The target is a bacterial type II toxin-antitoxin system RelE/ParE family toxin.

Target sequence: MRRVFKTRTFTRSMKKAGLTDAALCAAVEEMHQGLVDADLGGDVVKKRVALPGQGKRGGARTIVATKMAGRWFFLYGFSKNERSNIDKDELRVLQEVARELLGFDDRQLAIALAAGEIVEICDGDDKA

Starting minibinder sequence: QKKKANRYKDMVADFLDILLIVKEPLLEEAGDEEGKDKKKKLDKLKKKLKEYAKEYLEARAEGDDEKAEKAFEEFMKLFREIRKQ

Predicted structure:
């Protein structure tokens, strides 16, 4: 079962970009099939996501925590116009973030969700 | 202009909020004096962590690489300590 989340940092970082949850869900499907743009180590990958009217070349770059299994956390995003890449210290922090989030049990996930610190997306599958 | 410092600060602050929000209710669930003492310790560590993040950002804005690296290493030590709580 696939669970996908956005952090507050991700939401804030992509506020102006017009990035849709549908685009993020499509990106997770691609990553599940092994299509990432870079493996950054520490269970962190870089994935390009198309923005409305720009395609992937001009679109968002997202930093995602995942073991390529049941959970994906979108941690941070930026457009090519803002910056070319994250720096080494930012990556070190994001890798520690990834370690913590991927280690959450269901109770810890529920706490973070209830507090609004993460938002679950792509959960529109109807399983009664 | 120099927006790197603000992005790093926001990233660190938001992630700290996630960790502390998750940790705080679990400590209160324990419901004892040990849980209260750990919560106080966690709040102090949170404040100290934010101070090191600020020092890091200021040092990078000044171009002082040695000061920035020192502040970052202290930040990472405290971050790992909070994880253990």

All structures and binding effects here are computed, and would need confirming by experiment.

## Mutant 1

Binder Ile18 packs against target Thr7, Phe104 and Glu117, and binder Phe79 against target Glu96. What follows from Ile18 to His with Phe79 to Lys?

Prediction: The pair is disfavored by the calculation, and no reliable pose emerges. Losing two hydrophobic side chains may be why. The starting design stays the parent, replaced only when a mutant beats it.

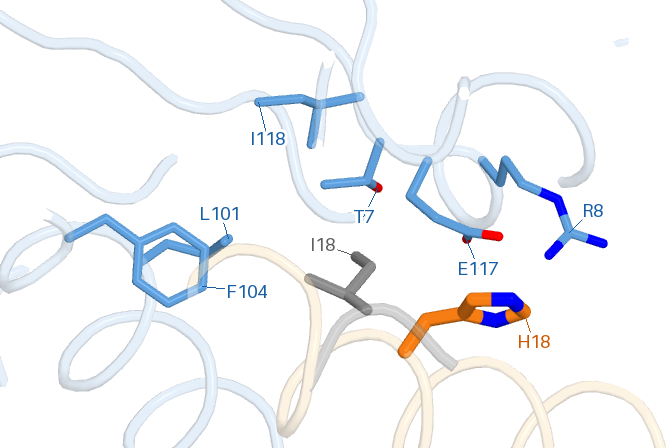
Ile18 to His, overlaid on the parent's pose near target Thr7, Phe104 and Glu117, with the old side chain gray, the new orange and target residues blue. The close-ups each come from a single predicted structure, whose polar contacts are dashed; the text follows the consensus of the predictions, so the two can differ.

## Mutant 2

Binder Arg7 lies against target Arg83, and binder Phe72 against target Asp89, Arg92 and Val93. How do Arg7 to Glu and Phe72 to Asp fare?

Prediction: They are predicted to weaken binding, leaving the pose uncertain. Asp72 may be poorly suited to the acidic and hydrophobic neighbors of that ring.

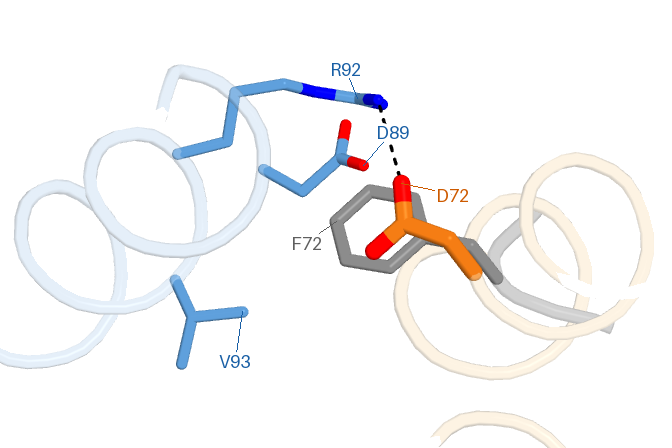
Phe72 to Asp, with target Asp89, Arg92 and Val93.

## Mutant 3

Binder Phe15 touches target Val97, while binder Arg83 forms salt bridges with target Glu96 and Glu100. What about Phe15 to Asn with Arg83 to Asn?

Prediction: The calculation is indifferent. The asparagines still touch target Val97 and Glu100, respectively, and the salt bridges seem dispensable.

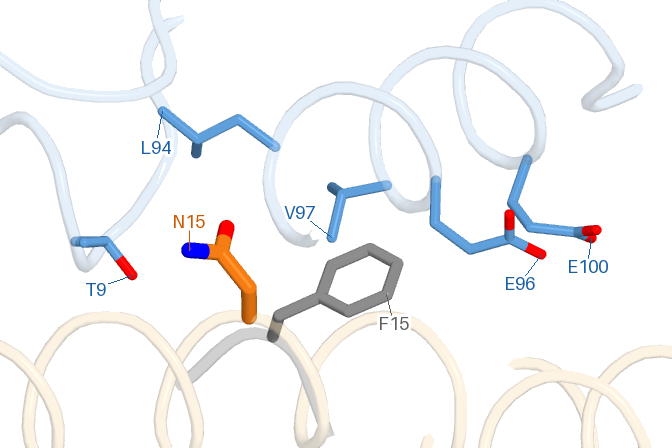
Phe15 to Asn, with target Leu94 and Val97.

## Mutant 4

Binder Asp14 pairs with target Arg8 and Arg12 and hydrogen-bonds to Thr9. Does Asp14 to Glu matter?

Prediction: Computed binding hardly moves. The longer acid keeps target Arg8 and Thr9, loses Arg12 and approaches like-charged Glu117.

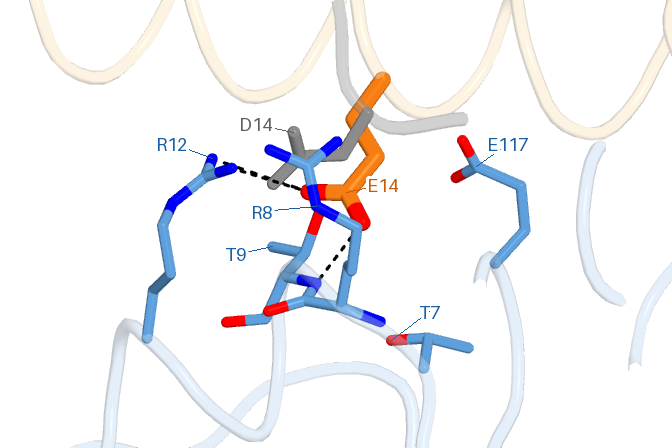
Asp14 to Glu, with target Arg8, Thr9 and Arg12.

## Mutant 5

Binder Met76 rests on target Glu96, and binder Arg83 bridges target Glu96 and Glu100. What do Met76 to Phe and Arg83 to Lys do?

Prediction: Little change is expected. Phe76 adds packing on target Val93, while Lys83 keeps only the Glu100 bridge, perhaps an even trade.

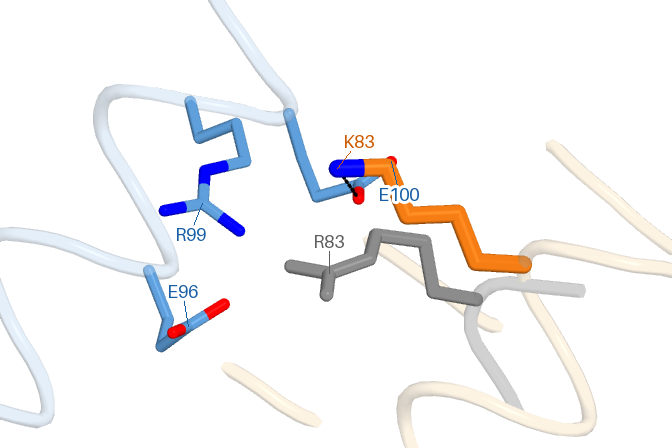
Arg83 to Lys, with target Glu96, Arg99 and Glu100.

## Mutant 6

Binder Arg7 adjoins target Arg83, and binder Asp14 pairs with target Arg8 and Arg12. What if Arg7 to Glu accompanies Asp14 to Glu?

Prediction: The calculation finds them neutral. Glu7 only grazes target Arg83, and Glu14 merely packs on target Thr9. This tolerance points toward Asp72 as the problem in mutant 2.

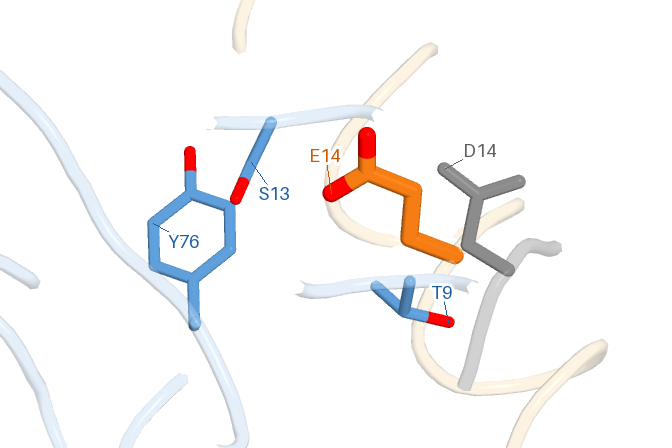
Asp14 to Glu near target Thr9, with the parent overlaid on the new pose.

## Mutant 7

Binder Phe72 covers target Asp89, Arg92 and Val93, and binder Phe79 touches target Glu96. Where do Phe72 to His and Phe79 to Asn lead?

Prediction: Modelled binding stays level. His72 packs on and hydrogen-bonds to target Arg92, possibly offsetting lost contacts, while Asn79 scarcely reaches the target.

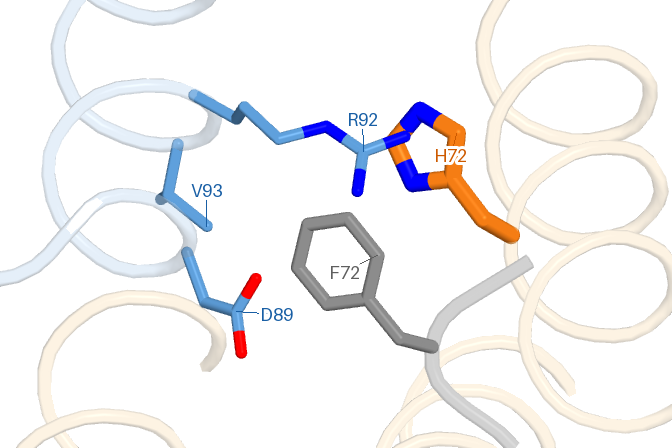
Phe72 to His, with target Asp89, Arg92 and Val93.

## Mutant 8

Binder Asp10 brushes target Thr9 and Arg12, and binder Phe15 meets target Val97. What comes of Asp10 to Gln with Phe15 to Tyr?

Prediction: They are neither favored nor disfavored by the calculation. Gln10 touches target Arg12, and Tyr15 packs more widely, hydrogen-bonding to target Thr7 and the Leu75 backbone. The contacts do not explain the lack of gain.

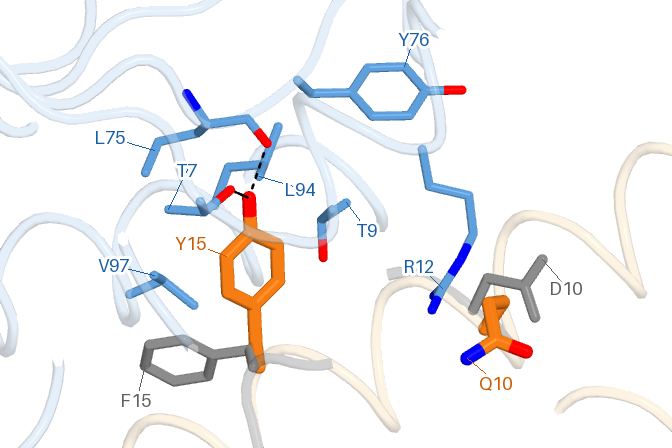
Phe15 to Tyr and Asp10 to Gln, with target Thr7, Arg12, Leu75 and Val97.

## Mutant 9

Binder Tyr56 hydrogen-bonds to target Asp89, and binder Phe79 leans on target Glu96. How are Tyr56 to Trp and Phe79 to Tyr received?

Prediction: No clear shift is computed. Trp56 exchanges its bond for packing on target Val93, while Tyr79 gains a hydrogen bond to target Glu100, which may compensate.

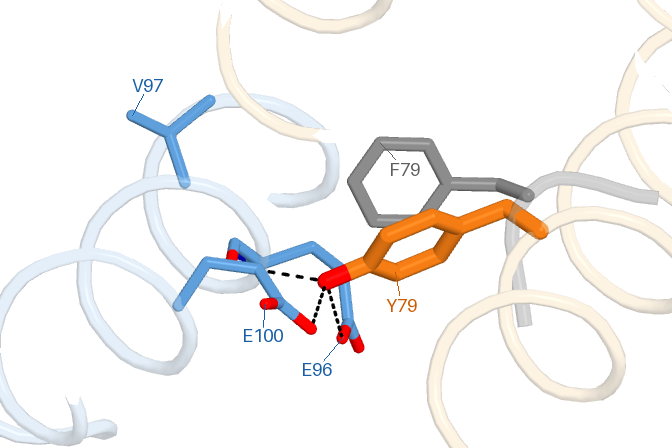
Phe79 to Tyr, with target Glu96, Val97 and Glu100.

## Mutant 10

Binder Arg7 faces target Arg83, and binder Asp14 pairs with target Arg8 and Arg12. What happens with two charge reversals, Arg7 to Glu and Asp14 to Arg?

Prediction: Expected binding is much the same. Glu7 has no lasting contact, and Arg14 packs on target Thr9 and like-charged Arg12. Charge apparently matters little here.

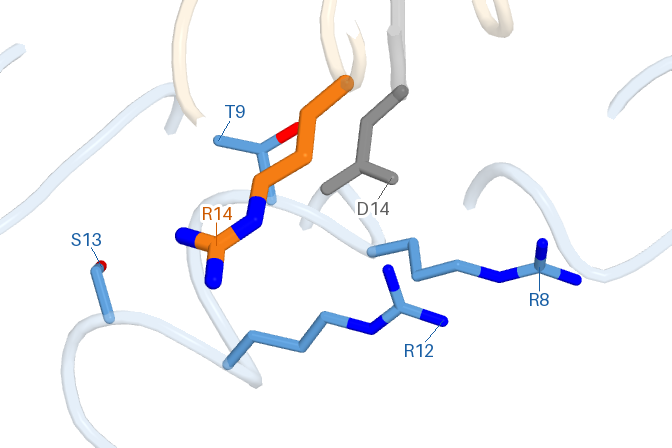
Asp14 to Arg, with target Arg8, Thr9 and Arg12.

## Mutant 11

Binder Glu73 forms a salt bridge with target Arg92. What does Glu73 to Asp change?

Prediction: Almost nothing, by the calculation. The shorter acid makes the same bridge.

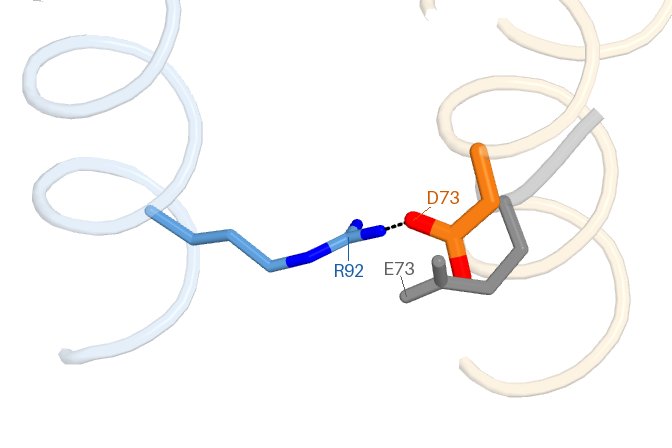
Glu73 to Asp near target Arg92, with the parent overlaid on the new pose.

## Mutant 12

Binder Leu19 touches target Glu100, and binder Met76 touches target Glu96. What about Leu19 to Phe with Met76 to Gln?

Prediction: The pair is predicted to strengthen binding and becomes the parent. Phe19 spreads across target Val97, Glu100, Leu101 and Phe104, while Gln76 hydrogen-bonds to target Glu96. Hydrophobic burial, polar pairing or both could be responsible.

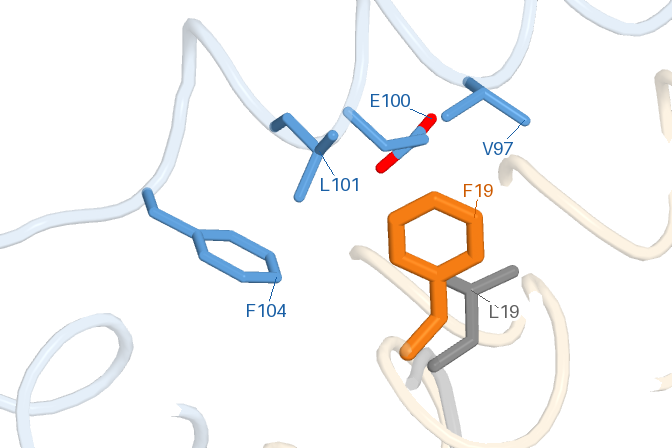
Leu19 to Phe, with target Val97, Glu100, Leu101 and Phe104.

## Mutant 13

Binder Tyr56 now hydrogen-bonds to target Asp89 and Arg92, and binder Arg80 sits near target Arg99. How do Tyr56 to Phe and Arg80 to Glu fare?

Prediction: They are strongly disfavored by the calculation. Phe56, lacking the hydroxyl, hardly touches target Asp89. Glu80 pairs with target Arg99 but approaches acidic Glu96. Either change could be costly, though Trp56 lost its hydrogen bond harmlessly in the earlier parent.

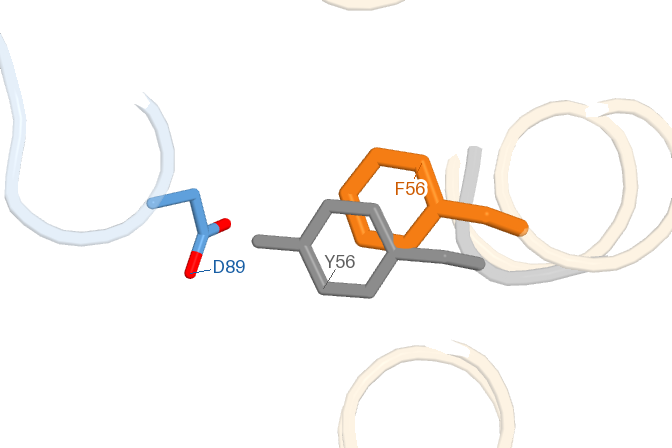
Tyr56 to Phe near target Asp89, with the parent overlaid on the new pose.

## Mutant 14

Binder Tyr8 packs on target Asp89, Glu90 and Val93, and binder Asp14 engages target Arg8, Thr9 and Arg12. What follows from Tyr8 to Ser with Asp14 to Glu?

Prediction: Binding is predicted to weaken sharply, with no dependable pose. Glu14 was tolerated earlier, so losing the Tyr8 ring is the likelier cause.

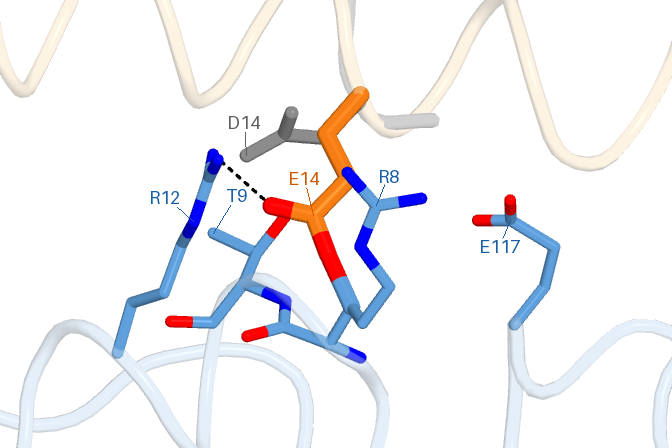
Asp14 to Glu, with target Arg8, Thr9 and Arg12.

## Mutant 15

Binder Ile18 contacts target Thr7, Phe104 and Glu117. What does Ile18 to Phe do?

Prediction: This substitution is favored by the calculation and joins the parent. The ring packs on target Leu101, Phe104, Ala112, Glu117 and Ile118. It probably fills this largely hydrophobic hollow better, outweighing the salt bridges lost to target Arg8.

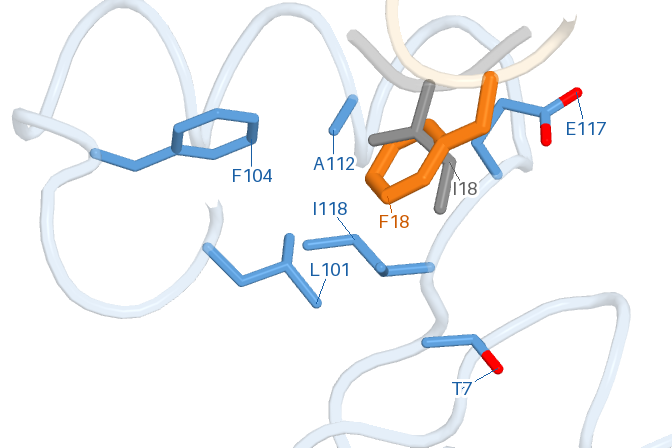
Ile18 to Phe, with target Leu101, Phe104, Ala112 and Ile118.

## Mutant 16

Binder Tyr8 lies across target Asp89, Glu90 and Val93, while binder Phe75 skims target Glu96. Where do Tyr8 to Arg and Phe75 to Leu lead?

Prediction: The pair is predicted to weaken binding greatly. Neither new residue holds a contact. Despite the nearby acids, arginine seems unable to replace the tyrosine's packing, though Leu75 may contribute.

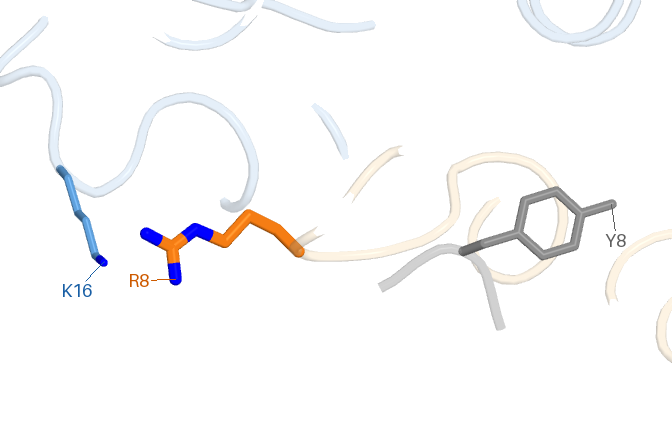
Tyr8 to Arg, with target Lys16 and the parent overlaid on the new pose.

## Mutant 17

Binder Lys4 pairs with target Asp87, and binder Phe15 now nestles among target Thr7, Thr9, Leu75, Leu94 and Val97. What comes of Lys4 to Arg with Phe15 to Trp?

Prediction: The calculation heavily disfavors them. Arg4 adds a bridge to target Asp89, and Trp15 trades target Leu94 for Leu101. Tryptophan may be too bulky, but the contacts give no clear explanation.

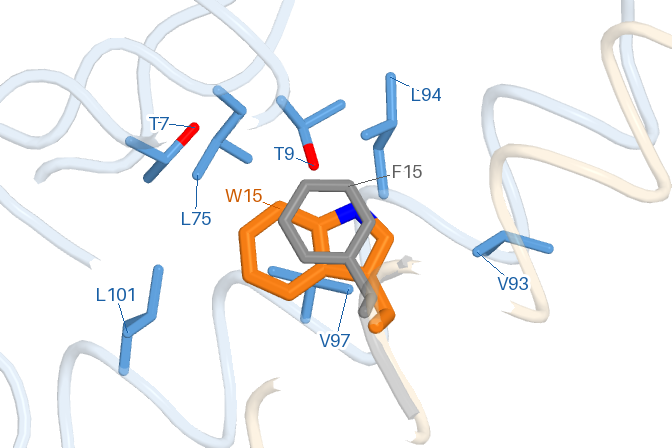
Phe15 to Trp, with target Leu75, Leu94, Val97 and Leu101.

## Mutant 18

Binder Asp10 has no persistent contact, and binder Phe15 sits among target Thr7, Thr9, Leu75, Leu94 and Val97. What about Asp10 to Lys with Phe15 to Tyr?

Prediction: Together they are predicted to strengthen binding, giving a new parent. Tyr15 hydrogen-bonds to target Thr7 and the Leu75 backbone, while Lys10 merely approaches like-charged target Arg12. The hydroxyl is a plausible contributor, but the same bonds brought no gain in mutant 8, so the new neighboring rings or Lys10 may matter.

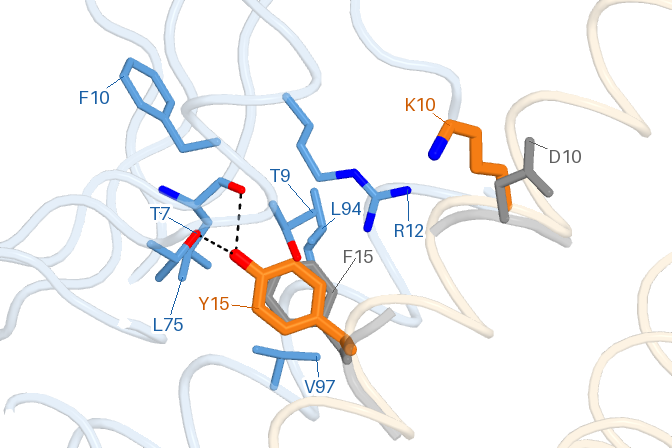
Phe15 to Tyr and Asp10 to Lys, with target Thr7, Arg12, Leu75 and Val97.

## Mutant 19

Binder Pro25 touches target Ile111, and binder Phe79 now spans target Glu96, Val97 and Glu100. How do Pro25 to Leu and Phe79 to Arg fare?

Prediction: The mutant is disfavored by the calculation. Leu25 keeps target Ile111, while Arg79 gives up packing for a bridge to target Glu96, and binder Tyr56 loses target Asp89. As in mutant 1, a positive charge at 79 may be unsuitable, though neither mutant isolates it.

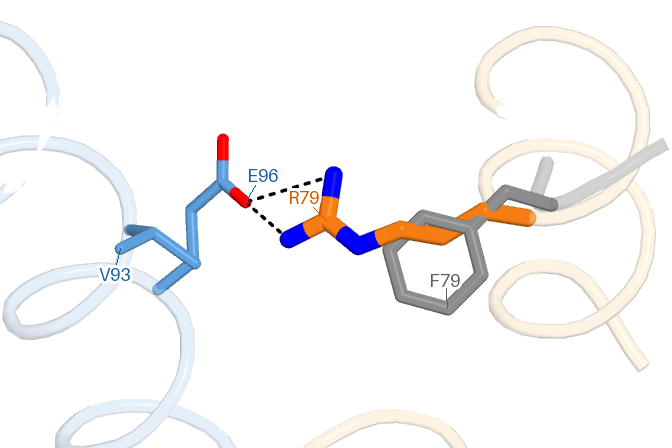
Phe79 to Arg near target Val93 and Glu96, with the parent overlaid on the new pose.

## What the target wants

The best design is mutant 18, carrying Asp10 to Lys, Phe15 to Tyr, Ile18 to Phe, Leu19 to Phe and Met76 to Gln. It is predicted to bind far better than the starting design, with a confidently modelled interface.

Final sequence: QKKKANRYKKMVADYLDFFLIVKEPLLEEAGDEEGKDKKKKLDKLKKKLKEYAKEYLEARAEGDDEKAEKAFEEFQKLFREIRKQ

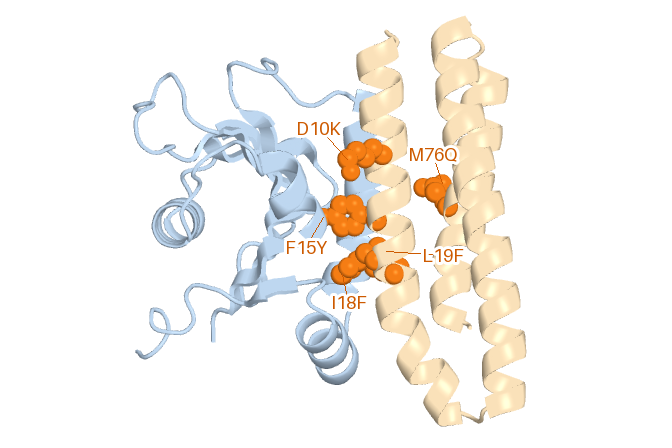
The final complex, with the target pale blue, the binder pale orange and substituted side chains as orange spheres.

The predictions favor aromatic rings along the binder's first helix: Phe18 and Phe19 over target Leu101 and Phe104, Tyr15 where its hydroxyl reaches target Thr7 and the Leu75 backbone, and Tyr8 across target Asp89, Glu90 and Val93. Only Phe18 shows its benefit in isolation. From the other helices, they favor keeping Tyr56 by target Asp89, Gln76 by target Glu96, and uncharged side chains at 72 and 79.

Charges at binder positions 7, 14 and 83 appear negotiable. On the evidence of paired substitutions, the predictions discourage removing Tyr8, placing Trp at 15, His at 18, Asp at 72 or a positive charge at 79, and combining Phe56 with Glu80.